The site on this RelE/ParE family toxin, from a type II toxin-antitoxin system of Pseudorhizobium, posed a problem of mixed chemistry. Its helices and strands placed hydrophobic side chains among charged ones, so a nanobody had to cover greasy surface without stranding charges away from water. All structures and effects on binding came from a prediction model, not from experiment.

Target: MAPRPILFSRLARHDLMNIWEWVATTSGDARASLVLSAIERGIFRLKDYPYLGPAKPEIAADARMLVVQRWLVLYTASDADIRIVRVVDGALDQDIIEWTTDFP

Starting nanobody: QVQLVESGGGLVQPGGRLRLSCAASGFTSSLLLIQWYRQSPGTERELVAAIWTYSGVTDYGDSVKGRFTISRDNAKTTVYLEMNSLKPEDTATYYCSAEDFAGDYWGRGTQVTVSS

Computed backbone of the complex, before any changes:
Amino acid sequence: MAPRPILFSRLARHDLMNIWEWVATTSGDARASLVLSAIERGIFRLKDYPYLGPAKPEIAADARMLVVQRWLVLYTASDADIRIVRVVDGALDQDIIEWTTDFP
Amino acid sequence: QVQLVESGGGLVQPGGRLRLSCAASGFTSSLLLIQWYRQSPGTERELVAAIWTYSGVTDYGDSVKGRFTISRDNAKTTVYLEMNSLKPEDTATYYCSAEDFAGDYWGRGTQVTVSS
């Protein structure tokens, strides 16, 4: 079977860039790369376990949330794909998270 | 200017080997994900292999698992697809695709033909 694609929203890509830059500025490039590596490994698990993150209908009807260290990976899963909508700091108020359908 | 250039395609006999290269240039941010796709005439484009930039995790389509290997060079500027035990069914145009923090990019493709 072909692998299930993992797609990133425009906002999720900006989230990842901002995480890298913030960690690199505060703790150096090597630490930033380790953080991104951890997020990637968490996201990769969703290929085999698409429902690993519990449902979060209060954010959006089909939203799910996977916790990777301090980061929250907000996503949707279907037979067709895994869609990474946001990657946010766990300290962020979840009620203010902007949900998007803007995928490339 | 972001560019992806595939090379290494050609004509090869069944059971043969090829190595495809995808040279990436013009990126101003780190690549997130690099993939190989292929397409035969009259078919939909098929994901062949993927490599994740920061973790190095790889993934493969079922039809190529065990025969193809995706890798990156130490400079992280070139991605390879080693193709072993080639079959006529592997005949296709092979495309490199890259994802960075800003967008998706595609190469022009390189033709692989497996025929006696």

Residues are numbered sequentially along each chain. Each step mutated the parent sequence, the best nanobody up to that point.

## Step 1: T58I

T58I was predicted to be tolerated, and the parent stayed. Both side chains at this CDR2 position only grazed the target's F44. The binder's D104 traded its salt bridge with target R13 for packing against target P104.

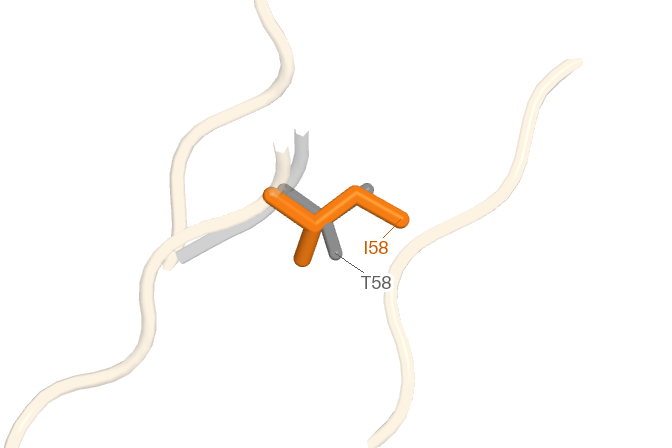
Close-up of T58I, with the old side chain gray and the new orange; target residues, blue in these close-ups, are too distant to appear. Each close-up shows one of several predicted models, with close polar atoms joined by dashes; a bond that most other predictions lack is treated as absent in the text.

## Step 2: T53I

T53I left the score essentially level and was not kept. Like threonine, isoleucine merely brushed the target's E40, so its extra hydrophobic surface apparently had little to cover.

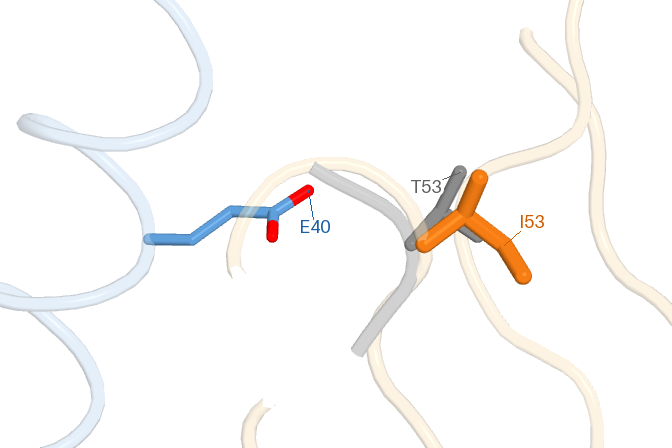
T53I beside target E40.

## Step 3: L32F+Y54L+S55A+F101L

L32F+Y54L+S55A+F101L was inferior by the score. Leucine 54 lost the tyrosine's packing on target W20 and S33, and alanine 55 lacked the hydroxyl that had bonded to target E40. Binder positions 32 and 101 both left target L16, for F8 and for R13 and H14 respectively. Poorer hydrophobic coverage may have mattered, but no single mutation could be blamed.

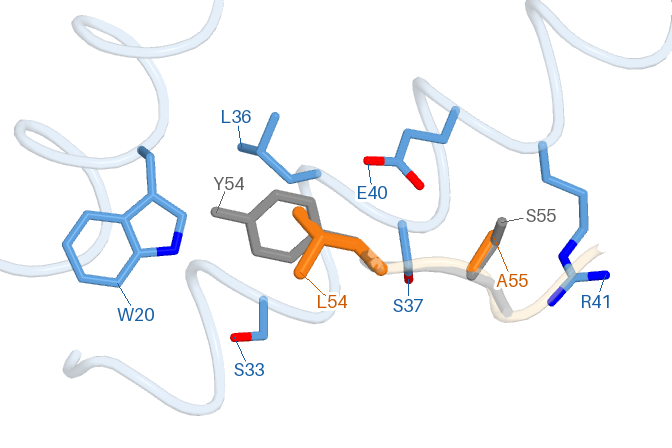
Y54L and S55A with target W20, S33, L36, S37, E40 and R41.

## Step 4: Y54H

The model treated Y54H as roughly neutral, and tyrosine stayed. Histidine lost the target's W20 and the backbone hydrogen bond to E40, but still packed along that helix and hydrogen-bonded to its S33. The new polar contact perhaps compensated for the smaller ring.

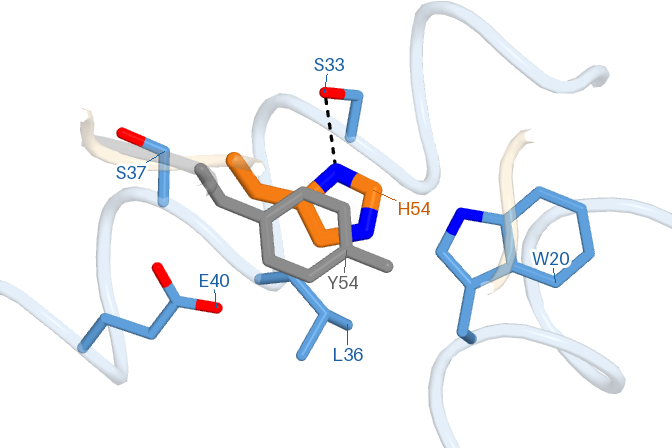
Y54H with target W20, S33, L36, S37 and E40.

## Step 5: S55K

S55K was predicted to be severely damaging. The CDR2 serine had nestled against target S37 and R41 while hydrogen-bonding to E40. With lysine, the model could not place the nanobody reliably; a long, positive side chain probably suited this niche beside an arginine poorly.

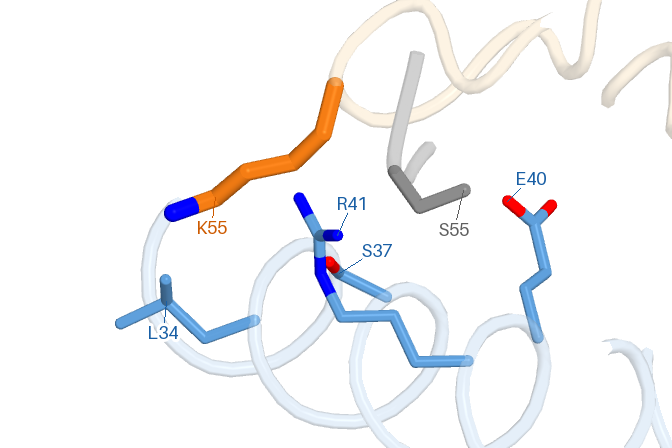
S55K laid onto the earlier design's pose, with target L34, S37, E40 and R41.

## Step 6: S55G

With S55G, the nanobody was far less likely to bind, by the model, and again had no dependable pose. Glycine cannot cause crowding, but it may have loosened the loop and removed useful packing against target S37 and R41.

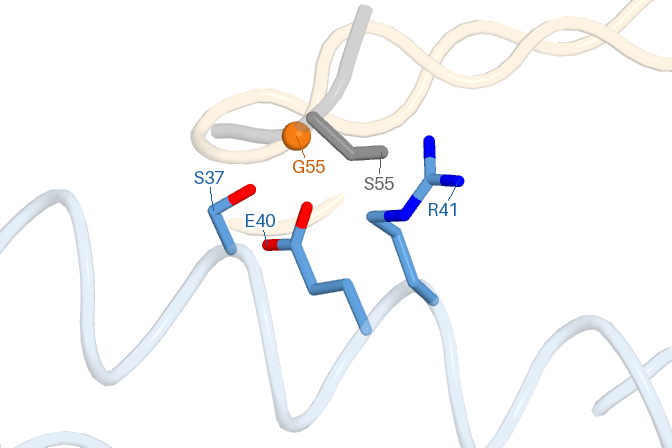
S55G with target S37, E40 and R41.

## Step 7: S55Q

S55Q was predicted to destabilize the complex greatly, leaving its arrangement uncertain. Glutamine is uncharged and can hydrogen-bond, so polarity alone was insufficient. Together, these substitutions suggested that binder position 55 needed a side chain, but a short one.

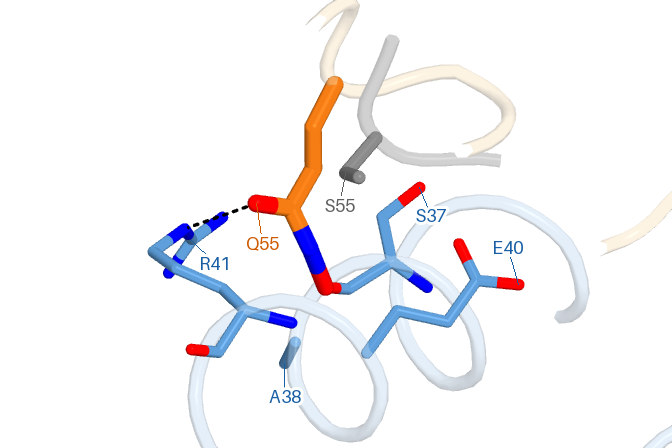
S55Q with target S37, A38, E40 and R41.

## Step 8: T53S+V57D+T58I+A102S

T53S+V57D+T58I+A102S was predicted to be advantageous and became the parent sequence. Aspartate 57 kept the valine's contact with target F44 but not R41, while binder positions 53, 58 and 102 remained peripheral. The binder's W52 gained packing on target I43, and its Y54 a backbone hydrogen bond to target S37.

The side-chain bond from binder S55 to target E40 disappeared, as did the salt bridge from binder D104 to target R13. CDR2 may have settled better overall, though the credit could not be divided.

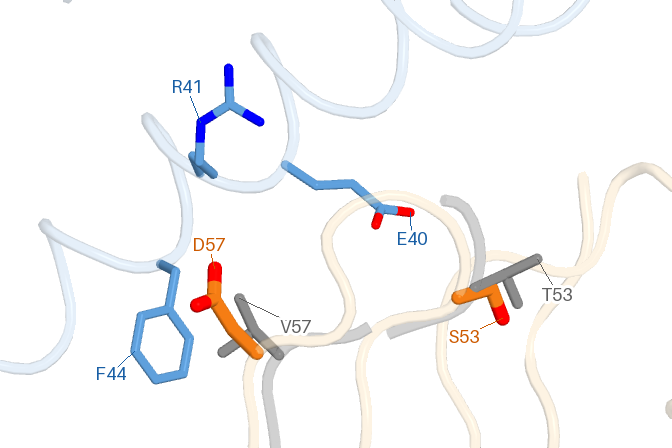
V57D and T53S with target E40, R41 and F44.

## Step 9: L32V

By the score, L32V was far inferior. The CDR1 leucine had packed against target L16, whereas the shorter valine only skimmed target F8 and E40. Lost hydrophobic reach was a plausible cause, and new contacts from binder E99 and D104 did not compensate.

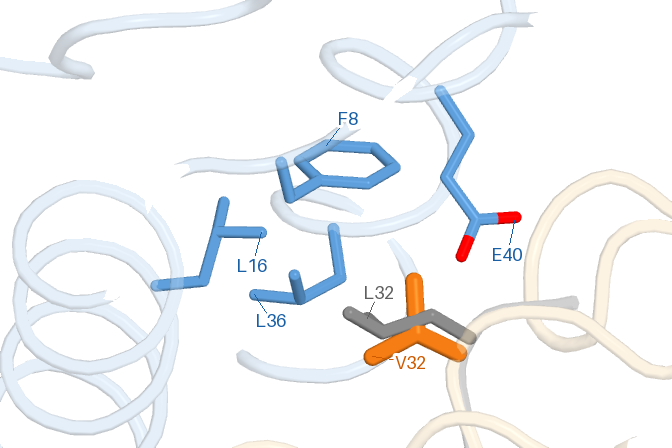
L32V with target F8, L16, L36 and E40.

## Step 10: L32V+Y54T+E99D+F101W

L32V+Y54T+E99D+F101W made binding far less likely, by the model, which found no trustworthy pose. The replaced residues had covered target L16, M17, W20 and the helix around L36, and formed a salt bridge with R13. Since L32V had been so costly alone, little could be learned about the others.

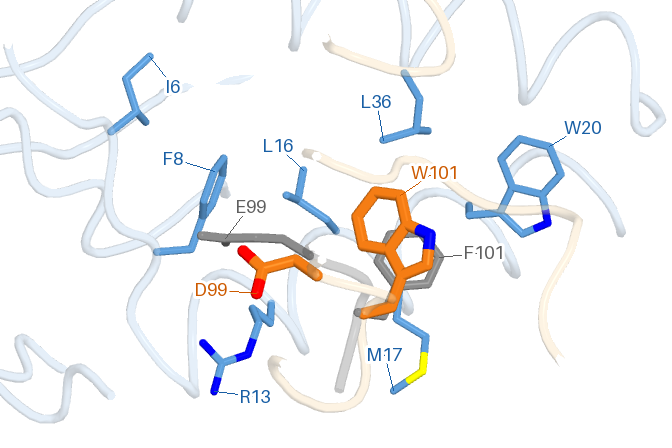
F101W and E99D with target I6, F8, R13, L16, M17, W20 and L36.

## Step 11: E99I

E99I was predicted to stabilize the complex and was carried forward. The CDR3 glutamate's salt bridge with target R13 gave way to light contact with F8 and R13. Binder D104 paired with that arginine instead, binder S53 gained a backbone hydrogen bond to target E40, and binder D59 reached target P3. Isoleucine may have suited the nearby aromatic ring better than a charge, which is costly to strip of water.

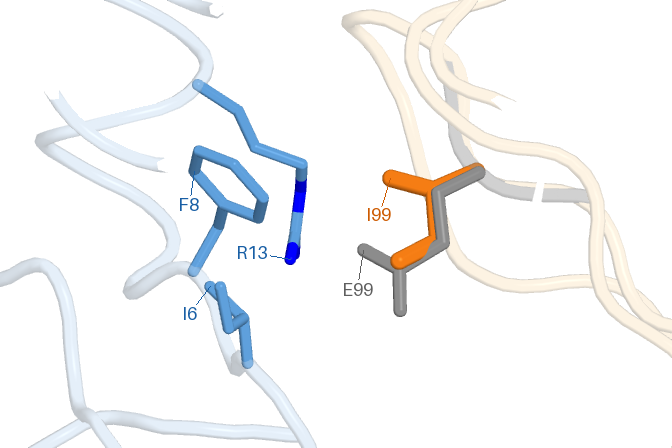
E99I with target I6, F8 and R13.

## Step 12: W52H

For W52H, the model predicted heavy damage. The CDR2 tryptophan had spanned target I6, F8, E40, I43 and F44; histidine retained only F44. The smaller, more polar ring probably left this largely hydrophobic patch uncovered. Binder D62 also lost its backbone pairing with target M1.

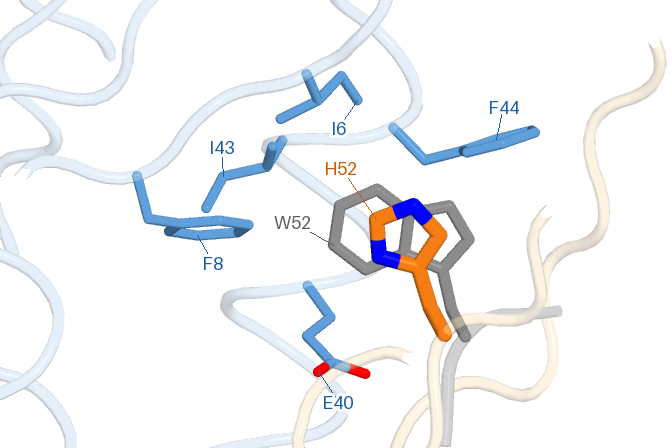
W52H with target I6, F8, E40, I43 and F44.

## Step 13: I99R

I99R proved inferior by the score. Where isoleucine had made light contact, arginine hydrogen-bonded to the backbone of target I6 but brought positive charge close to target R13. Repulsion may have outweighed the new bond, and binder L32 also lost its packing on target L16.

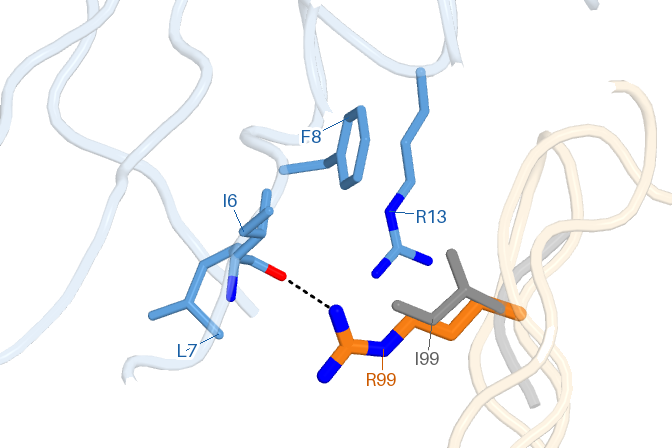
I99R with target I6, L7, F8 and R13.

## Step 14: I34T

With I34T, binding became more likely, by the model, and this variant took over as the parent sequence. Neither residue at this CDR1 position touched the target consistently, and binder D104 lost its salt bridge with target R13. The contacts did not explain the gain.

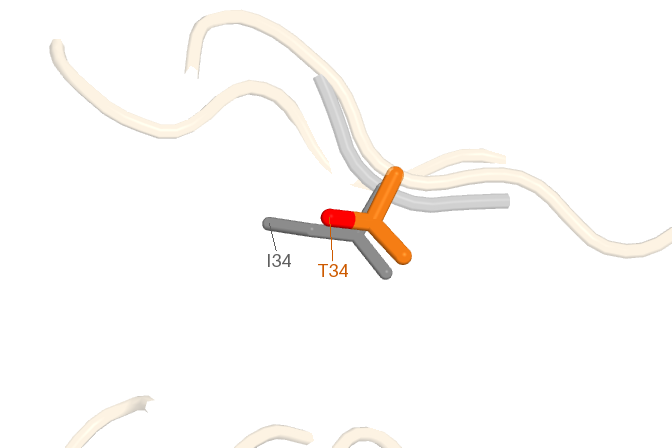
I34T, with no target residue near enough to draw.

## Step 15: D57F

D57F was predicted to destabilize the complex. Phenylalanine added packing on target R41 to the existing F44 contact. However, binder S53 lost its backbone bond to target E40, and binder S55 left target S37, although it regained a hydrogen bond to E40. The bulky ring may have nudged CDR2 out of place.

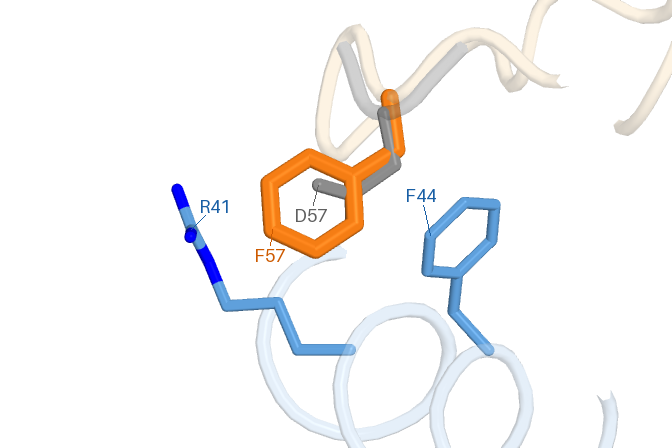
D57F with target R41 and F44.

## Step 16: L31I

L31I was predicted to be tolerated, with no clear gain, so leucine stayed. Neither isomer at this CDR1 position made lasting contact with the target, consistent with the model's indifference.

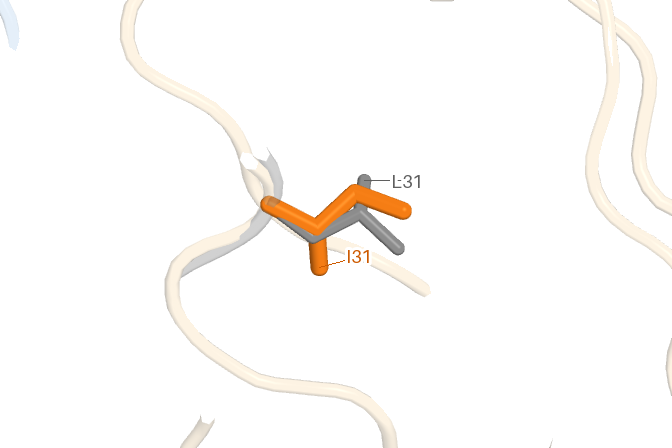
L31I, with no target residue within drawing distance.

## Step 17: L32F+D59T+F101I+S102I

L32F+D59T+F101I+S102I was predicted to be highly damaging. Phenylalanine 32 packed on target L16, which leucine now only brushed, and isoleucine 102 stayed marginal. Threonine 59 gave up the salt bridge with target K47 and the packing on F44, while isoleucine 101 left target L16 and W20 for R13, keeping M17. New CDR3 bonds to target R13 apparently could not offset such losses, whose separate costs remained unknown.

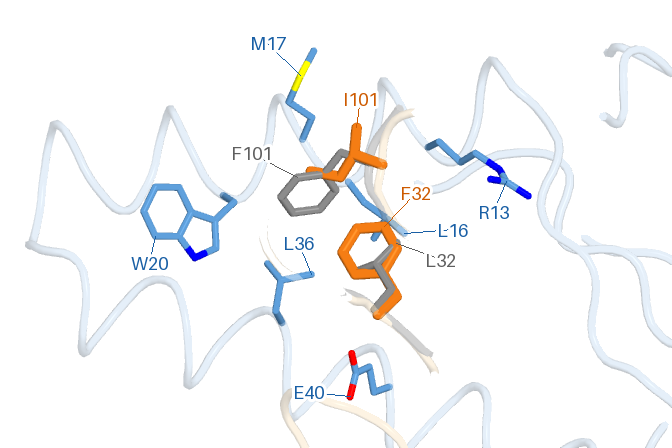
F101I and L32F with target R13, L16, M17, W20, L36 and E40.

## Step 18: S53H

S53H was superior by the score and was kept. Serine had made a backbone hydrogen bond to target E40, whereas histidine barely reached that residue, so the contacts offered no explanation.

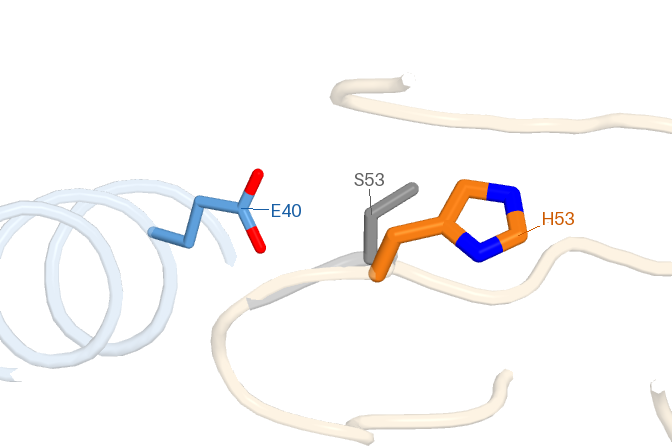
S53H beside target E40.

## What the predictions favor

The best design came from step 18 and carried I34T+T53H+V57D+T58I+E99I+A102S. It was far superior to the start by the score, with a confidently predicted interface.

Final nanobody: QVQLVESGGGLVQPGGRLRLSCAASGFTSSLLLTQWYRQSPGTERELVAAIWHYSGDIDYGDSVKGRFTISRDNAKTTVYLEMNSLKPEDTATYYCSAIDFSGDYWGRGTQVTVSS

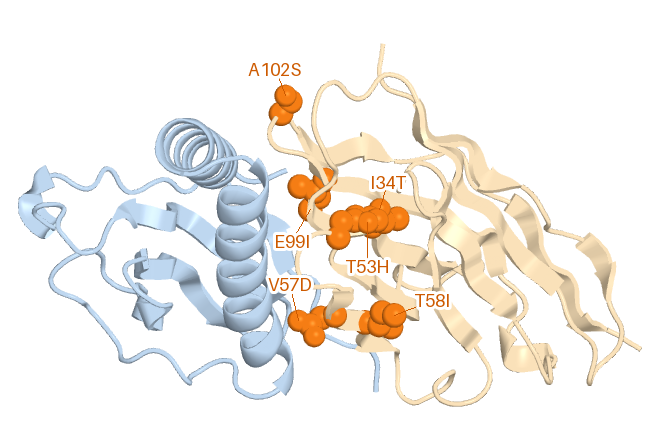
The final complex, with the target pale blue, the binder pale orange and side chains differing from the start as orange spheres.

The predictions favored an interface centered on CDR2: a large aromatic W52 over target I6, F8, I43 and F44, a ring at 54 (tyrosine or histidine) along the helix from target S33 to E40, and a compact serine at 55. Leucine at 32 reached target L16, and isoleucine at 99 suited target F8 and R13 better than either glutamate or arginine.

The best design also retained binder F101 on target L16, M17 and W20, binder D59 paired with target K47, and binder D62 against target M1, though none was tested alone. Salt bridges to target R13 appeared dispensable.

The model argued against shrinking binder residues 32 or 52, placing glycine or long side chains at 55, adding a bulky ring at 57, or bringing positive charge from 99 toward target R13.